# Fitting a nanobody to the helices, loop and strand of a bacterial ABM domain

This site poses a mixed chemical problem. Its helices carry positive and negative charges close together, beside a largely nonpolar, proline-containing loop and a strand whose backbone can hydrogen-bond. A binder has to cover the nonpolar surface while keeping the charges satisfied.

The target is a bacterial ABM domain-containing protein: MLTVVAKLSAKPGRGDELAAILAEQVAAVVKAEPDCLVYRLHRSKKNPDLFLFYEQYRSDAAFDAHRKGPHLAAFRERRDPLVAGPPEVEFYLSSTD

The starting binder is a 125-residue nanobody: QVQLVETGGGLVQTGGSLRLSCKASGRSIKDYAMGWFRQAPGKERDFVAKISWNGRTTTYADSVKGRFTISRDNASNMVYLLMNNLKPEDTAVYYCAAIYGGFSDAEDPKDYDYWGQGTQVTVSS

None of these binders has been made or assayed; all structures and outcomes are computed. Numbering runs sequentially along each chain, without an antibody scheme. Each round modifies the best design so far and is compared with it.

## Round 1: position 111

D to N at position 111, in CDR3: no predicted effect on binding. The aspartate only grazes target R67, while the asparagine makes a backbone hydrogen bond to it. Binder S104 and D105 also gain contacts along target V89, E90 and F91. The extra contacts bring no net benefit, and D111 stays.

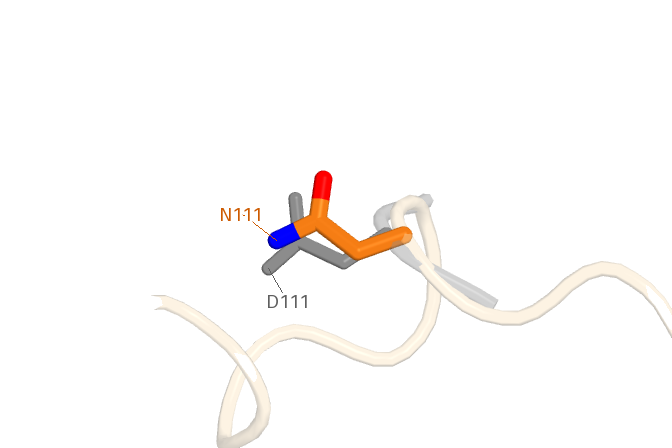
D to N at position 111, with no target residue near enough to draw; close-ups show old side chains in gray, new ones in orange and target residues in blue. Dashes in these pictures mark polar contacts in a single prediction; the description keeps to bonds found in a majority of the models.

## Round 2: position 113

The variant with D to K at position 113 shows greatly reduced predicted binding. This CDR3 aspartate forms salt bridges with target R67 and K68, despite lying near target D64. With lysine, no reliable binding pose emerges, probably because attraction to the basic pair becomes repulsion. D113 stays.

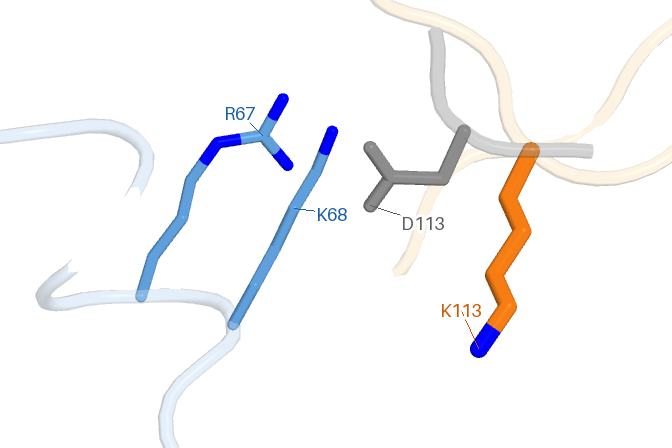
D to K at position 113, with target R67 and K68.

## Round 3: position 100

Given Y to R at position 100, predicted binding drops sharply. The CDR3 tyrosine rests against target R76, P86 and P87, and the arginine variant cannot be placed with confidence. An aromatic ring likely suits these prolines better than a flexible, charged chain does. Y100 stays.

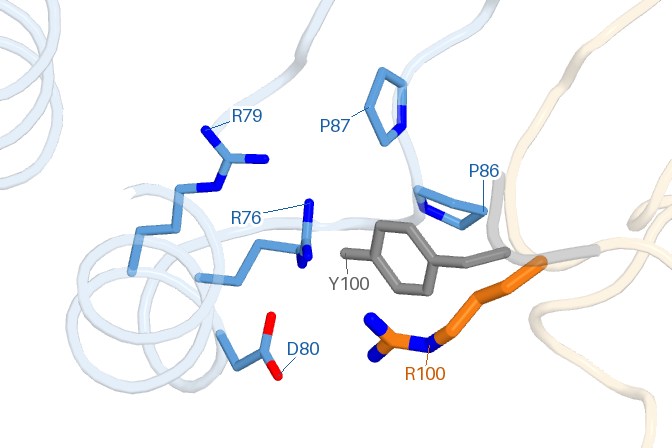
Y to R at position 100, with target R76, R79, D80, P86 and P87.

## Round 4: positions 30 and 99

Together, K to V at position 30 and I to L at position 99 seem to diminish predicted affinity. Originally, K30 in CDR1 pairs with target D80, and I99 in CDR3 brushes target R67. The variant has no dependable pose. Either the lost charge or the altered branching could be responsible, and neither substitution is kept.

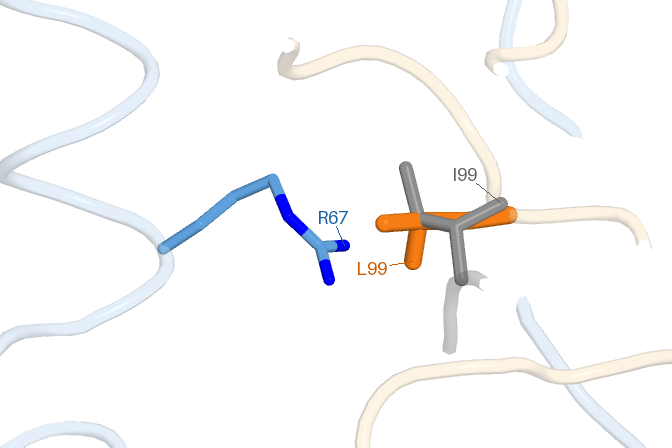
I to L at position 99, with target R67.

## Round 5: position 31

A quick pass on D to M at position 31 suggests it helps predicted binding. This CDR1 aspartate touches target P86 but sits near the like-charged target D80. Methionine lies across target V83, G85 and P86, plausibly relieving repulsion while covering more nonpolar surface. Binder Y100 gains a hydrogen bond to target D80, while binder K30 loses its salt bridge there. This becomes the best design so far.

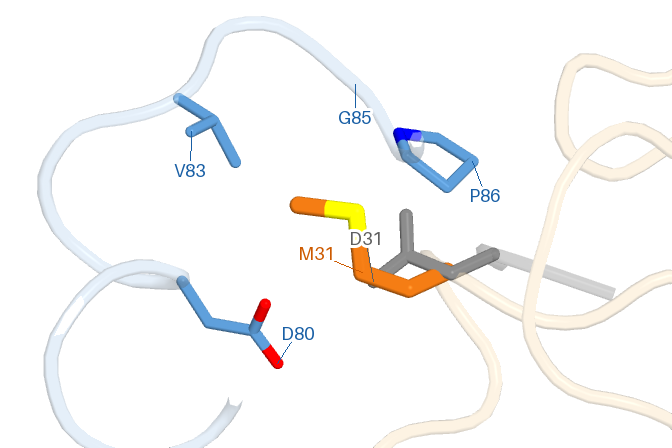
D to M at position 31, with target D80, V83, G85 and P86.

## Round 6: position 100

Y to R at position 100, now alongside M31: predicted to be unfavorable. Tyrosine contacts target R76, D80 and P86 and hydrogen-bonds to D80. Arginine still touches R76 and forms a salt bridge with D80, but leaves P86 and brings positive charge near target R76 and R79. Those costs apparently outweigh the ion pair, so Y100 stays.

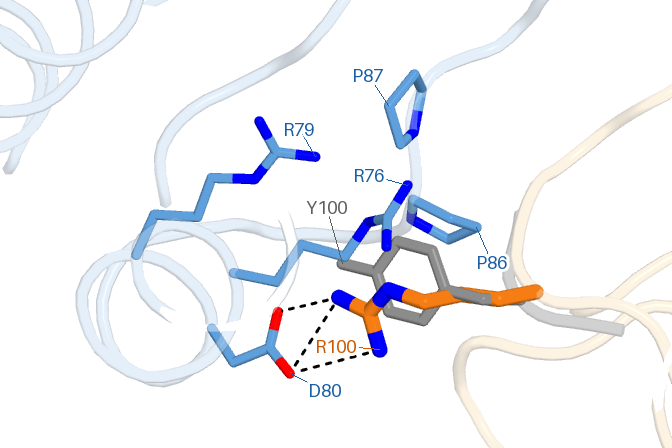
Y to R at position 100, with target R76, R79, D80, P86 and P87.

## Round 7: position 31

The variant with M to Q at position 31 shows reduced predicted binding. Glutamine keeps methionine's contacts with target G85 and P86 but loses V83. Since it is neutral and similar in length, methionine's advantage probably involves hydrophobic contact as well as the absence of charge. M31 is retained.

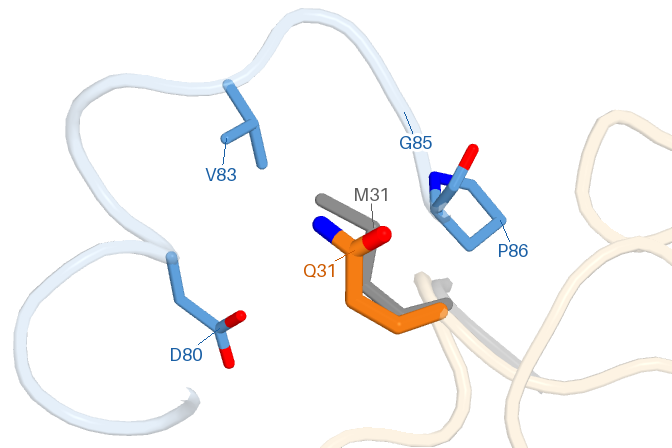
M to Q at position 31, with target D80, V83, G85 and P86.

## Round 8: positions 53 and 111

With W to N at position 53 and D to E at position 111, predicted binding drops. The CDR2 tryptophan covers target G85 and P86 and hydrogen-bonds to target E88; asparagine reaches only P86. Either acid at 111 just skims target R67. Binder G102 also loses its backbone hydrogen bond to target P87. The contacts point toward the missing ring, though the substitutions are not separated. Both are discarded.

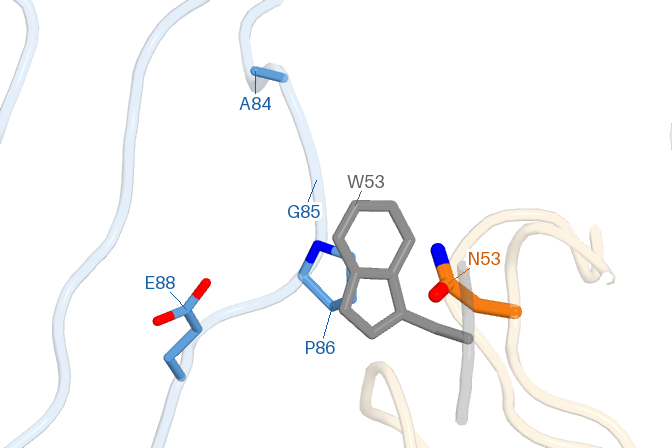
W to N at position 53, with target A84, G85, P86 and E88.

## Round 9: position 27

R to Q at position 27 seems to leave predicted affinity intact. The CDR1 arginine forms a salt bridge with target E77, whereas glutamine has no persistent target contact. That bridge evidently adds little, perhaps because water competes for the charges. With no clear gain, R27 stays.

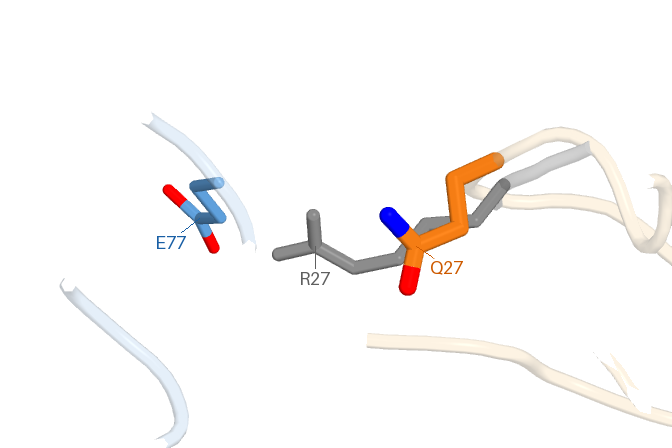
R to Q at position 27, with target E77.

## Round 10: position 106

On a quick pass, A to V at position 106 seems to help predicted binding. Neither side chain at this CDR3 position makes lasting contact with the target, so the contacts do not explain the gain. Valine might steady the loop, but that is speculation. V106 joins M31 in the best design so far.

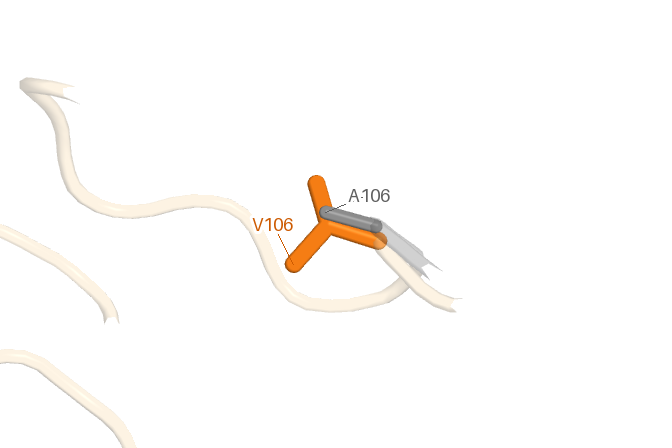
A to V at position 106, with no target residue near enough to draw.

## Round 11: positions 99 and 100

I to Y at position 99 with Y to T at position 100: strongly unfavorable in the prediction. Beforehand, I99 leans on target R67, and Y100 spans target R76, D80, P86 and P87, hydrogen-bonding to D80. Afterward, no trustworthy pose is found. Added bulk at 99, the lost ring at 100, or both could be responsible. Neither is carried forward.

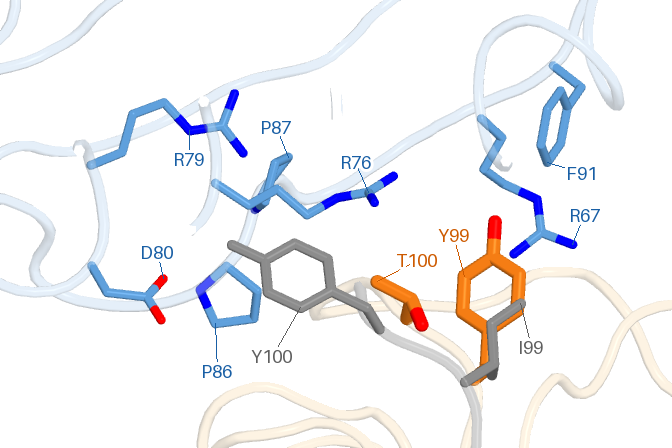
I to Y at position 99 and Y to T at position 100, with target R67, R76, R79, D80, P86, P87 and F91.

## Round 12: positions 27 and 33

The variant with R to K at position 27 and A to T at position 33 shows improved predicted binding. Lysine preserves the salt bridge with target E77, and neither alanine nor threonine at 33, also in CDR1, consistently touches the target. The contacts offer no explanation, and neither substitution can be credited alone. Both enter the best design so far.

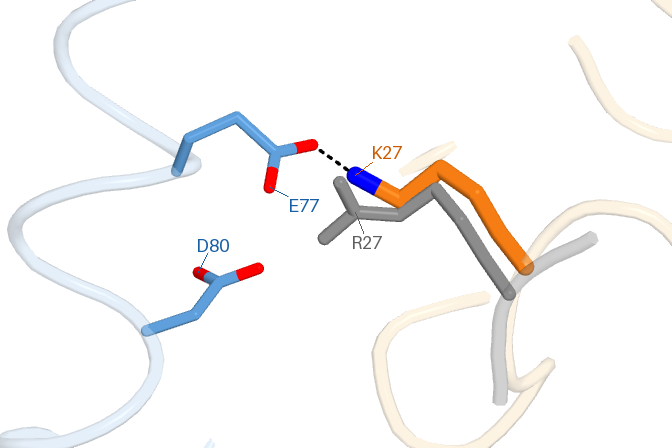
R to K at position 27, with target E77 and D80.

## Round 13: position 99

Given I to F at position 99, predicted binding falls steeply. Both side chains lie against target R67, but binder G102 loses its backbone hydrogen bond to target V89. The larger ring may push CDR3 away from the strand. Leucine and tyrosine also appear in poorer designs, though with other substitutions, so exact shape may matter here. I99 stays.

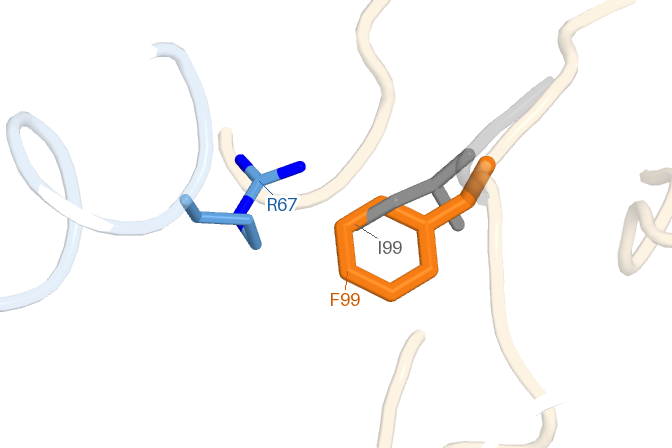
I to F at position 99, with target R67.

## Round 14: position 102

G to M at position 102 seems to diminish predicted affinity. Methionine keeps this CDR3 glycine's backbone hydrogen bonds with target P87 and V89 and adds contact with target E88. However, binder W53 loses its hydrogen bond to E88, suggesting that the new side chain gets in its way. G102 is retained.

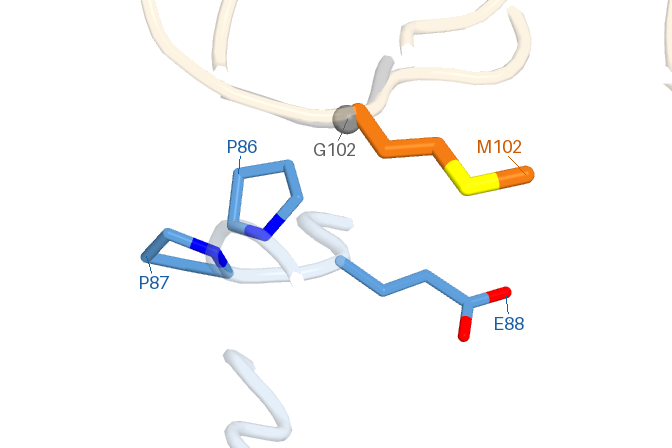
G to M at position 102, with target P86, P87 and E88.

## Round 15: position 53

A quick pass on W to K at position 53 suggests it badly hurts predicted binding. Tryptophan covers target A84, G85 and P86 and hydrogen-bonds to target E88. Lysine could in principle pair with E88, yet it yields no convincing pose. Like asparagine, it lacks the broad, flat face this loop seems to favor. W53 stays.

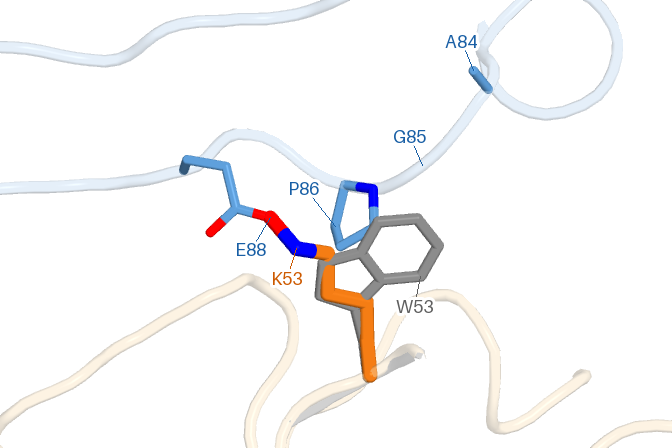
W to K at position 53, with target A84, G85, P86 and E88.

## Round 16: position 100

Y to G at position 100: unfavorable for predicted binding. Glycine gives up the packing on target R76, P86 and P87 and the hydrogen bond to target D80. Binder K27 also loses its bridge to target E77. Binder W53 and F103 gain contact with target E88 and F63, respectively, but apparently too little to compensate. Y100 stays.

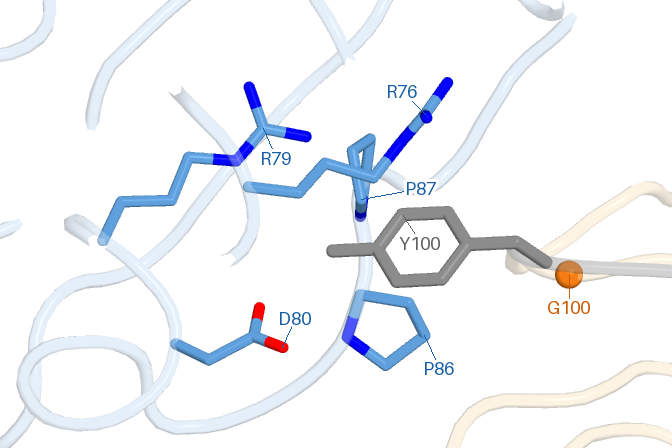
Y to G at position 100, with target R76, R79, D80, P86 and P87.

## What this target wants

The best design overall comes from round 12 and carries K27, M31, T33 and V106. Its modelled interface is confident, and its predicted binding is far better than the starting design's.

Its sequence is: QVQLVETGGGLVQTGGSLRLSCKASGKSIKMYTMGWFRQAPGKERDFVAKISWNGRTTTYADSVKGRFTISRDNASNMVYLLMNNLKPEDTAVYYCAAIYGGFSDVEDPKDYDYWGQGTQVTVSS

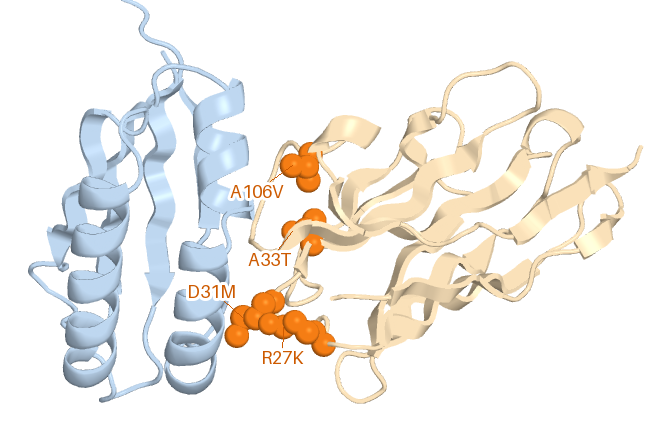
The final complex, with the target in pale blue, the binder in pale orange and side chains that differ from the start as orange spheres.

The predictions favor broad, largely nonpolar coverage of the target loop from V83 to P87. On the binder, that means methionine at 31, tryptophan at 53 and tyrosine at 100, with the aromatics also hydrogen-bonding to target E88 and D80, respectively.

Along the strand, they favor glycine at binder 102, whose backbone pairs with target P87 and V89. Binder F103, never varied, rests on target V89 and F91. At the basic helix, they favor isoleucine at 99 against target R67 and an acidic residue at 113 facing target R67 and K68. Binder 27 tolerates losing its charge, while the benefits of V106 and the K27/T33 pair remain unexplained.

The predictions disfavor positive charge at binder 53, 100 or 113, aspartate or glutamine at 31, an aromatic ring at 99, bulk at 102, and removing the ring at 100. Added contacts alone do not ensure better predicted binding, especially when they displace existing ones.